Mutating a Minibinder Against a Vibrio N-Acetyltransferase

The target was an N-acetyltransferase from Vibrio, or possibly one domain of it.

Target sequence: MEYIQNYVPSKVAHWSKGYGTFIVALKSKPSQKIGYAGVELVPDSSFSDIRYALLPQYQGKGYAFEASKAVLNFTLESGFVSEVYGVAVIENLASEKLLRKLGMQESAERLYDSDDLVTLSAQTRI

Starting binder sequence: GVVLEPSEENALEPLKTFLRTLGVDNPEEAATDPKVFDEAMEEVKKDYKKDKKKFQGMNLPPEILKFLKQ

Folding the sequences together gives this model.
Amino acid sequence: MEYIQNYVPSKVAHWSKGYGTFIVALKSKPSQKIGYAGVELVPDSSFSDIRYALLPQYQGKGYAFEASKAVLNFTLESGFVSEVYGVAVIENLASEKLLRKLGMQESAERLYDSDDLVTLSAQTRI
Amino acid sequence: GVVLEPSEENALEPLKTFLRTLGVDNPEEAATDPKVFDEAMEEVKKDYKKDKKKFQGMNLPPEILKFLKQ
């Protein structure tokens, strides 16, 4: 439980690296926060991966893709990260589909100690 | 469309938003009281075990998923 309690405060602190997690809000009503999307360093590694979640009523509308695309571009353009990973549980076909739509390609890298994951990545290729 | 706001200076809104995405009904209390937070996350774990498909619209860190699967 202690890791989970520190999960969000660590997201705020992560911005000292020059990239991190954004709050996603509606453009038409910026006071309406609908979720988050971001890229963060996996602890004790050199890998950074993309993560996102939206409130259920805002899913299936293209918002997660829009947010994740902007996050991916921001992070790769920042100069602090040359490769962004995306990791999905094999059963989570929606997440894998989104990662592929972002233009990510399959990677053999192992970011997490679990066997039920698919890993993709995108690089700065100027 | 959407706009993106960096979570640079205030952990409270990002934490409440995180809790809301997981279906927590009392995000303000859970975000400010560690005991309420722990209780809320145990309820999220129960929801996950009942209906994993509810969470498939998300890309959660595997460490969070590991907690939910316990």
């Amino acid at each position: 439980m202690e890791y989970i309690q520190n999960y969000v405060p660590s997201k705020v602190a992560h911005w000292s690296k020059g990239y991190g997690t954004f709050i996603v809000a509606l453009k038409s009503k910026p006071s309406q926060k609908i979720g988050y999307a971001g890229v963060e360093l996996v602890p004790d590694s050199s890998f950074s991966d993309i993560r996102y979640a939206l409130l259920p009523q805002y899913q299936g509308k293209g918002y997660a893709f829009e947010a994740s695309k902007a996050v991916l571009n921001f992070t790769l353009e920042s100069g602090f990260v040359s490769e962004v990973y995306g990791v999905a549980v094999i059963e989570n076909l929606a997440s894998e589909k989104l990662l592929r739509k972002l233009g990510m390609q399959e990677s053999a890298e192992r970011l997490y100690d679990s066997d039920d994951l698919v890993t993709l990545s995108a690089q700065t290729r100027i | 469309g959407v706009v993106l706001e960096p979570s640079e200076e205030n952990a409270l809104e990002p934490l409440k938003t995180f809790l809301r995405t997981l279906g927590v009904d009392n995000p303000e209390e859970a975000a400010t009281d560690p005991k309420v937070f722990d209780e809320a996350m145990e309820e999220v774990k129960k929801d996950y075990k009942k209906d994993k498909k509810k969470f498939q619209g998300m890309n959660l860190p595997p460490e969070i998923l590991k907690f939910l699967k316990q």

All structures and binding outcomes described here were predicted by computer rather than measured.

The first mutant was Gly1→Pro + Pro14→Lys + Met58→Tyr. The binder's Gly1 had made a backbone hydrogen bond to target Lys27, its Pro14 had touched target Ile23, and its Met58 had met target Ala53 and Asn92. With these mutations, the binder was predicted to underperform the starting design, which remained the incumbent, or best design so far. Lys14 gained a salt bridge to target Glu40, but contacts with target Ile4, Leu54 and Asn92 were lost elsewhere. No single mutation could be blamed.

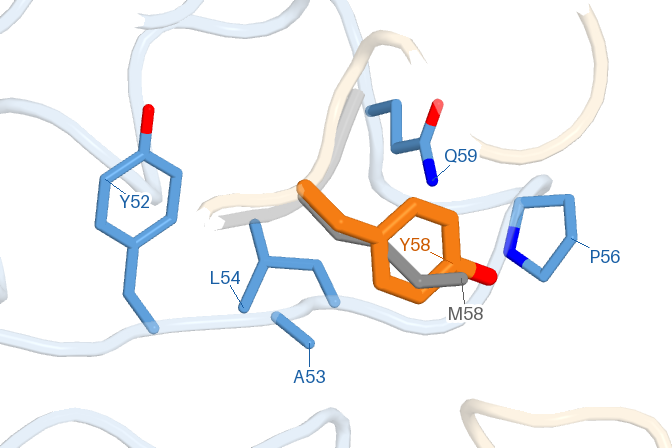
Met58→Tyr near target Tyr52, Ala53 and Leu54, with the old side chain gray, the new one orange and target residues blue. Dashes in these pictures mark polar contacts in a single prediction; only those that persist from model to model count as bonds in the text.

Glu8→Gly removed a loop side chain that had rested against target Trp15. In predicted binding, the mutant was on par with the incumbent, and it was not kept. Gly8 only grazed target Val12 and Trp15, suggesting that the glutamate had contributed little.

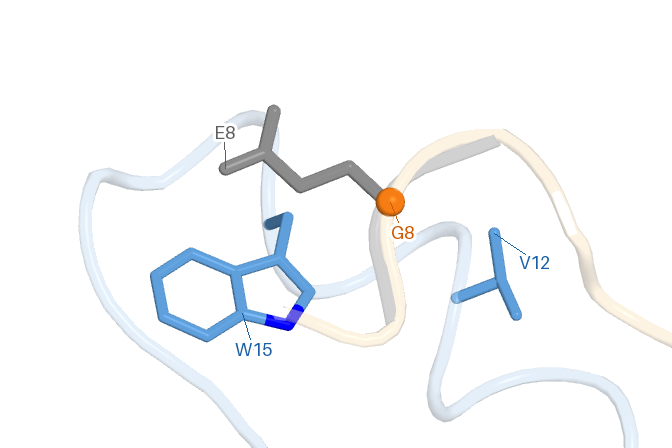
Glu8→Gly beside target Val12 and Trp15.

Glu5→Leu altered a strand residue that had a backbone hydrogen bond to target Ile23 and a salt bridge to target Lys33. The modelled bond with the target was about as strong as the incumbent's. Leu5 kept the backbone pairing and leaned on target Ala25, so the salt bridge seemed replaceable.

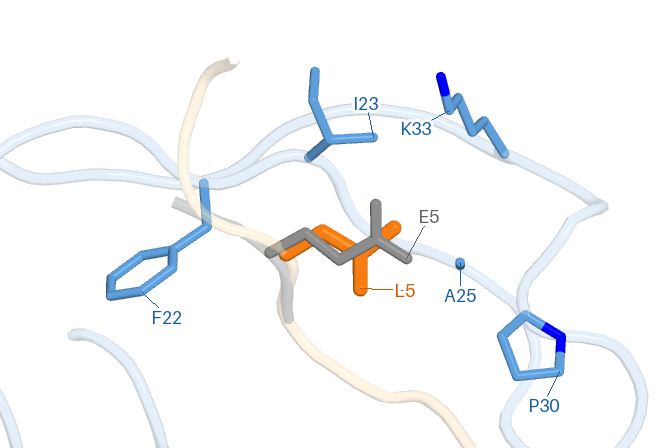
Glu5→Leu with target Ile23, Ala25 and Lys33.

Val2→Ser + Glu5→Ala + Thr17→Gly shrank three side chains. Besides the Glu5 contacts, this put at stake those of Val2 with target Val24, Tyr63, Glu66 and Ala67, and of Thr17 with target Ile23 and Gly35. The computed complex was far less stable, and the binder could not be placed reliably. Lost nonpolar burial at position 2 or a helix loosened by glycine might have been responsible.

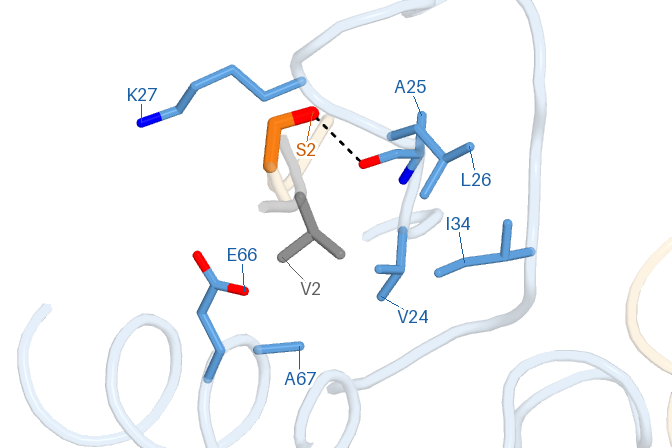
Val2→Ser near target Val24, Glu66 and Ala67.

Asp38→Glu lengthened a helix residue that had touched target Met1 and hydrogen-bonded to target Gln5. The mutant was predicted to match the incumbent. Glu38 kept only the Met1 contact, implying that the hydrogen bond mattered little.

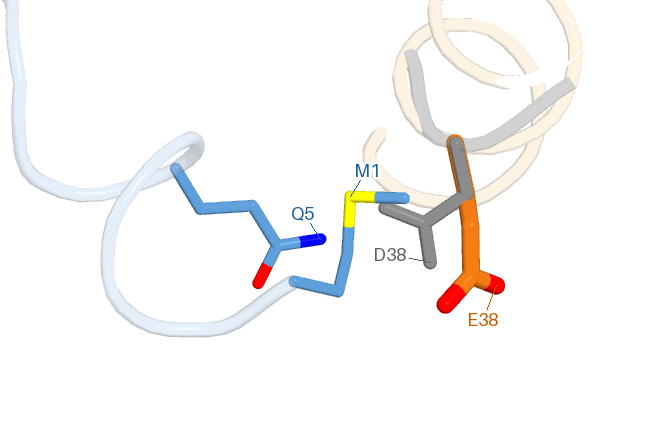
Asp38→Glu beside target Met1 and Gln5.

Glu5→Lys + Leu15→Phe + Gln56→Phe replaced residues that had met target Lys33, Val8 and Asn92, respectively. Predicted binding was on par with the incumbent's. Lys5 sat near the like charge of target Lys33 but hydrogen-bonded to the backbone of target Pro30. Phe15 still touched target Val8, while Phe56 and the binder's Lys52 both reached target Glu91. Gains and losses may have cancelled.

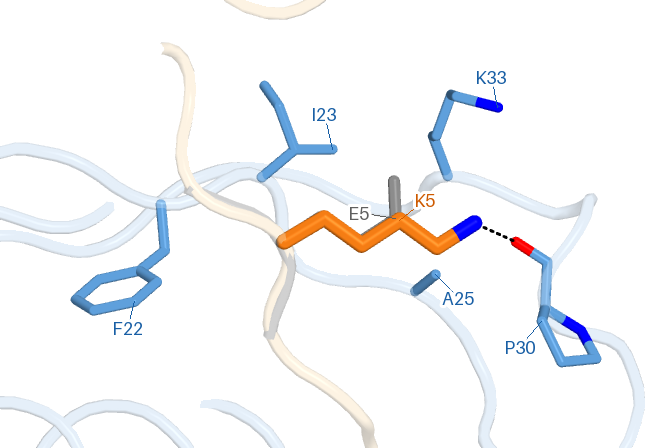
Glu5→Lys with target Ile23, Pro30 and Lys33.

In Glu42→Ala + Glu63→Asp + Phe67→Tyr, the original residues had touched, in turn, target Met1, target Tyr3 and Tyr112, and target Met1 and Ile4. The modelled bond was about as strong as before. Ala42 had no lasting contact, Asp63 kept only Tyr3, and Tyr67 kept only Met1. The lost contacts were probably peripheral.

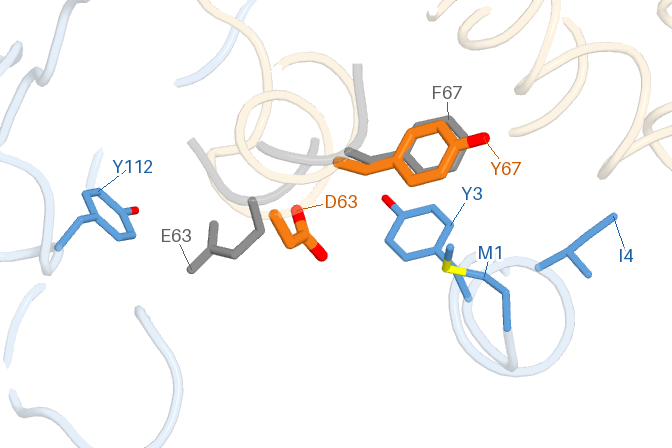
Glu63→Asp and Phe67→Tyr among target Met1, Tyr3, Ile4 and Tyr112.

Ile64→Val trimmed a side chain that had lain against target Ile4 and Tyr7. The computed complex was about equally stable. Val64 made no persistent contact, so this position apparently carried little of the interface.

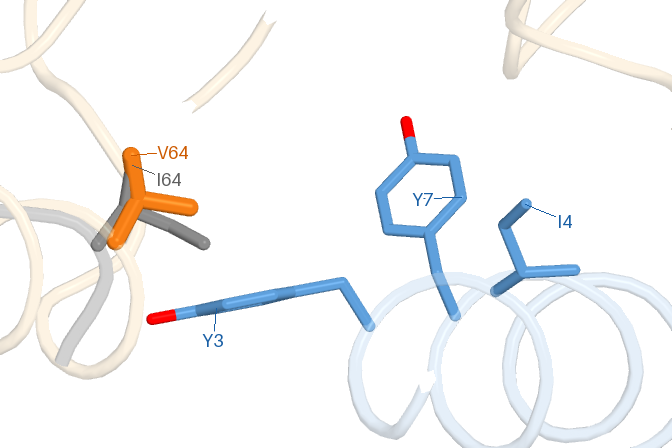
Ile64→Val near target Tyr3, Ile4 and Tyr7.

Val2→Ile enlarged the strand residue nestled among target Val24, Tyr63, Glu66 and Ala67. The mutant was expected to match the incumbent, which was still the starting design. Ile2 kept the same partners, suggesting that either branched nonpolar side chain fitted.

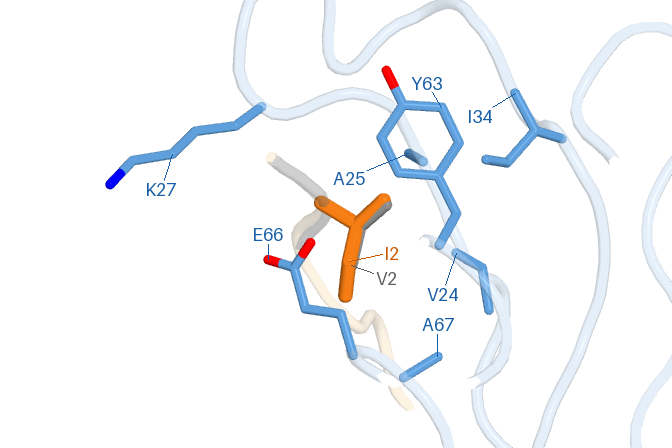
Val2→Ile among target Val24, Tyr63, Glu66 and Ala67.

Pro14→Leu changed a residue in the binder's first helix that had touched only target Ile23. In predicted binding, the mutant was far superior, and it became the incumbent. Leu14 reached target Val8, Lys11, Ile23 and Tyr36, while the binder's Asn10, Ala11 and Glu13 gained contacts nearby. Leucine probably filled a largely nonpolar space between the target's helix and sheet. Removing proline may also have steadied the binder's helix, although the earlier mutant containing Lys14 had shown no benefit.

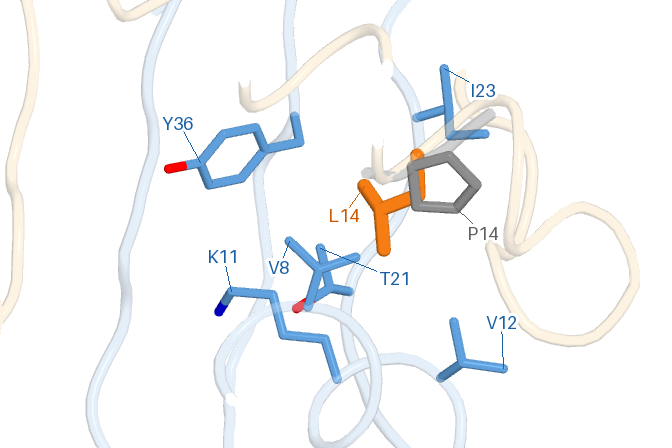
Pro14→Leu among target Val8, Lys11, Ile23 and Tyr36.

Glu5→Lys + Asn59→Asp + Pro61→Met came next. Glu5 had paired with target Lys33, and Pro61 had touched target Tyr7 and Arg51. Asn59, in a loop, had hydrogen-bonded to target Arg51 and Ser95 and to the backbones of target Tyr52 and Val87. The modelled bond was far weaker than the incumbent's. Asp59 formed a salt bridge with Arg51 but lost Ser95 and Val87, while Met61 added target Tyr112. Since Lys5 had been tolerated in another combination, suspicion fell on the loop. Unlike asparagine, aspartate cannot donate a side-chain hydrogen bond to a backbone carbonyl, though its effect was not isolated.

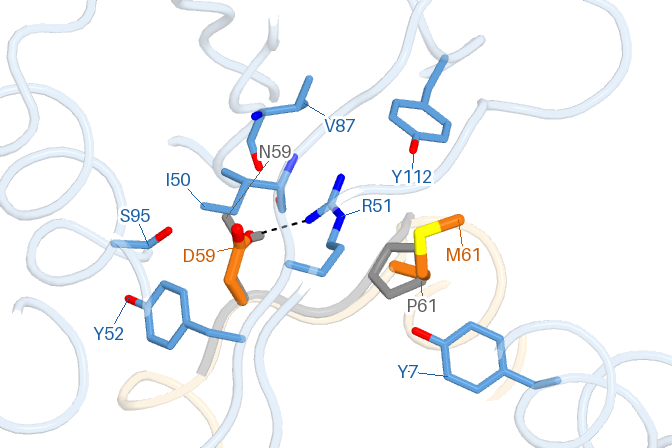
Asn59→Asp and Pro61→Met near target Arg51, Tyr52, Val87 and Ser95.

In Glu8→Gly + Phe18→Glu + Asp25→Thr, Glu8 had touched target Trp15, Phe18 had lain against target Tyr7, Val8 and Tyr36, and Asp25 had lacked a lasting partner. The computed complex was more stable, and all three mutations passed into the new incumbent. Glu18 hydrogen-bonded to target Tyr3 and Tyr7 while still touching Tyr36, and the binder's Leu14 exchanged target Val8 for Tyr7. Gly8 and Thr25 made little or no contact. A carboxylate suits tyrosine hydroxyls, making Glu18 the likeliest contributor, though this mutant alone could not show it.

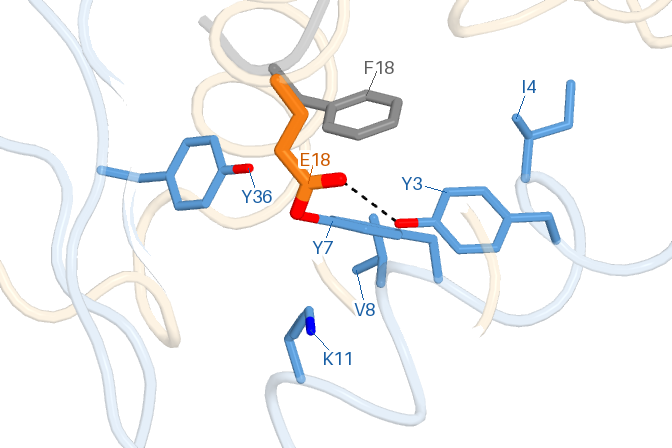
Phe18→Glu with target Tyr3, Tyr7 and Tyr36.

Leu14→Pro + Glu18→Phe + Thr32→Ile restored two starting residues and changed one that had grazed target Ile4. Leu14 had been touching target Tyr7, Lys11, Thr21, Ile23 and Tyr36, and Glu18 had held the tyrosine hydrogen bonds. The mutant was predicted to underperform the incumbent by a wide margin. Pro14 reached only Ile23, Phe18 lacked the hydrogen bonds, and Ile32 had no stable contact. The two reversions probably undid the earlier gains.

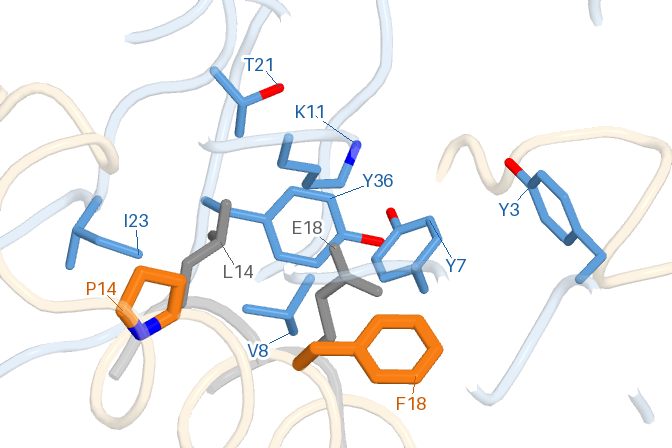
Leu14→Pro and Glu18→Phe among target Tyr3, Tyr7, Ile23 and Tyr36.

In Asn10→His + Tyr48→Phe + Lys69→Ser, Asn10 had touched target Ile23, Tyr48 had brushed target Val89, and Lys69 had bonded to target Ser114 and Asp116. Predicted binding was inferior to the incumbent's. His10 scarcely reached Ile23, and Phe48 and Ser69 had no lasting partners. Losing the Lys69 salt bridge might have mattered, but it had also vanished with Pro14→Leu, so the cause remained uncertain.

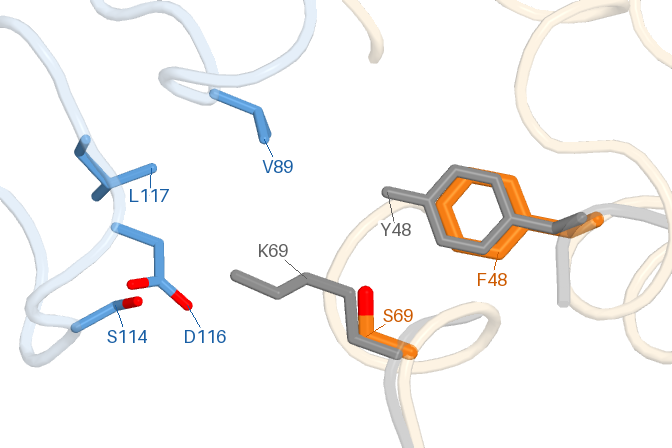
Lys69→Ser and Tyr48→Phe near target Val89, Ser114 and Asp116.

Glu18→Val alone replaced the residue that hydrogen-bonded to target Tyr3 and Tyr7. The modelled bond with the target was far weaker. Val18 touched target Tyr7, Val8 and Tyr36, much as phenylalanine had, and the binder's Leu14 shifted back toward target Val8. This isolated the value of Glu18 and suggested that nonpolar contact could not replace its hydrogen bonds.

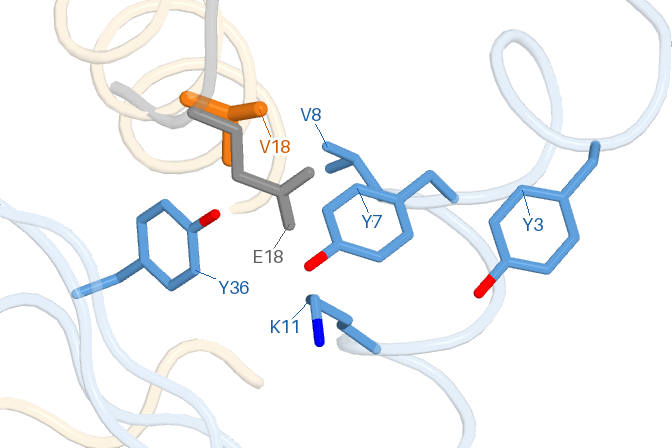
Glu18→Val beside target Tyr3, Tyr7, Val8 and Tyr36.

In Glu13→Arg + Phe55→Leu + Leu65→Tyr, Glu13 had touched target Ile23, Phe55 had grazed target Asn92, and Leu65 had met target Val89. The computed complex was far less stable. Tyr65 gained a hydrogen bond to target Asp116, but Arg13 approached the like charge of target Lys33, and the binder's Gln56 lost hydrogen bonds to the target backbone. Repulsion or a disturbed loop were plausible causes.

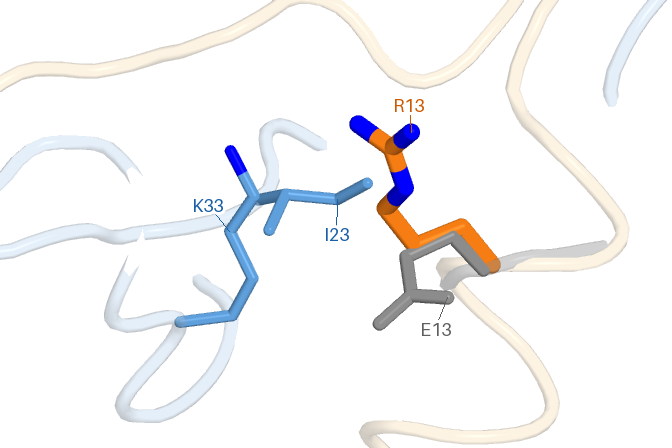
Glu13→Arg beside target Ile23 and Lys33.

Leu4→Glu put a charge on a strand residue that had touched target Phe22, Val24, Ala67 and Ala70. The mutant was predicted to match the incumbent and was not kept. Glu4 retained all but Val24, perhaps through its nonpolar stem. The binder's Gln56 again lost hydrogen bonds, suggesting that these were not decisive.

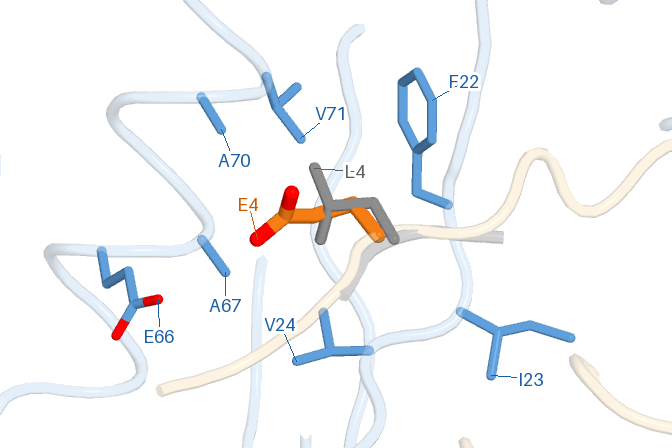
Leu4→Glu among target Phe22, Val24, Ala67 and Ala70.

The best design overall was therefore Glu8→Gly + Pro14→Leu + Phe18→Glu + Asp25→Thr. It had a confidently modelled interface and was predicted to bind far better than the starting design.

Final binder sequence: GVVLEPSGENALELLKTELRTLGVTNPEEAATDPKVFDEAMEEVKKDYKKDKKKFQGMNLPPEILKFLKQ

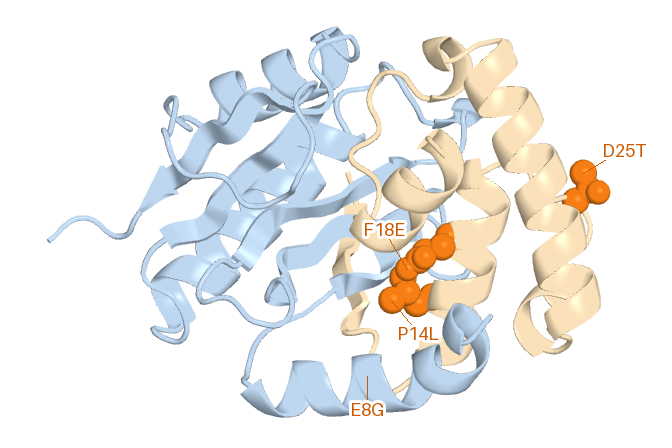
The whole final complex, with the target pale blue, the binder pale orange and side chains that differ from the start as orange spheres.

The predictions most clearly favored two features of the binder's first helix: leucine at position 14, lodged among target Tyr7, Lys11, Ile23 and Tyr36, and glutamate at position 18, accepting hydrogen bonds from target Tyr3 and Tyr7. Proline at 14 and valine at 18 were the residues to avoid, probably along with phenylalanine at 18. The better designs also kept the binder's opening strand paired with the target's sheet, with valine at position 2, where isoleucine had served equally well.

Combined mutations gave weaker grounds for retaining Asn59 against the target's Tyr52 and Val87 backbone and Lys69 near target Asp116, for avoiding positive charge at binder position 13, and for not shrinking positions 2, 5 and 17 together. Binder positions 4, 5, 8, 38 and 64 tolerated the single substitutions tried, and a new salt bridge was no guarantee of better predicted binding.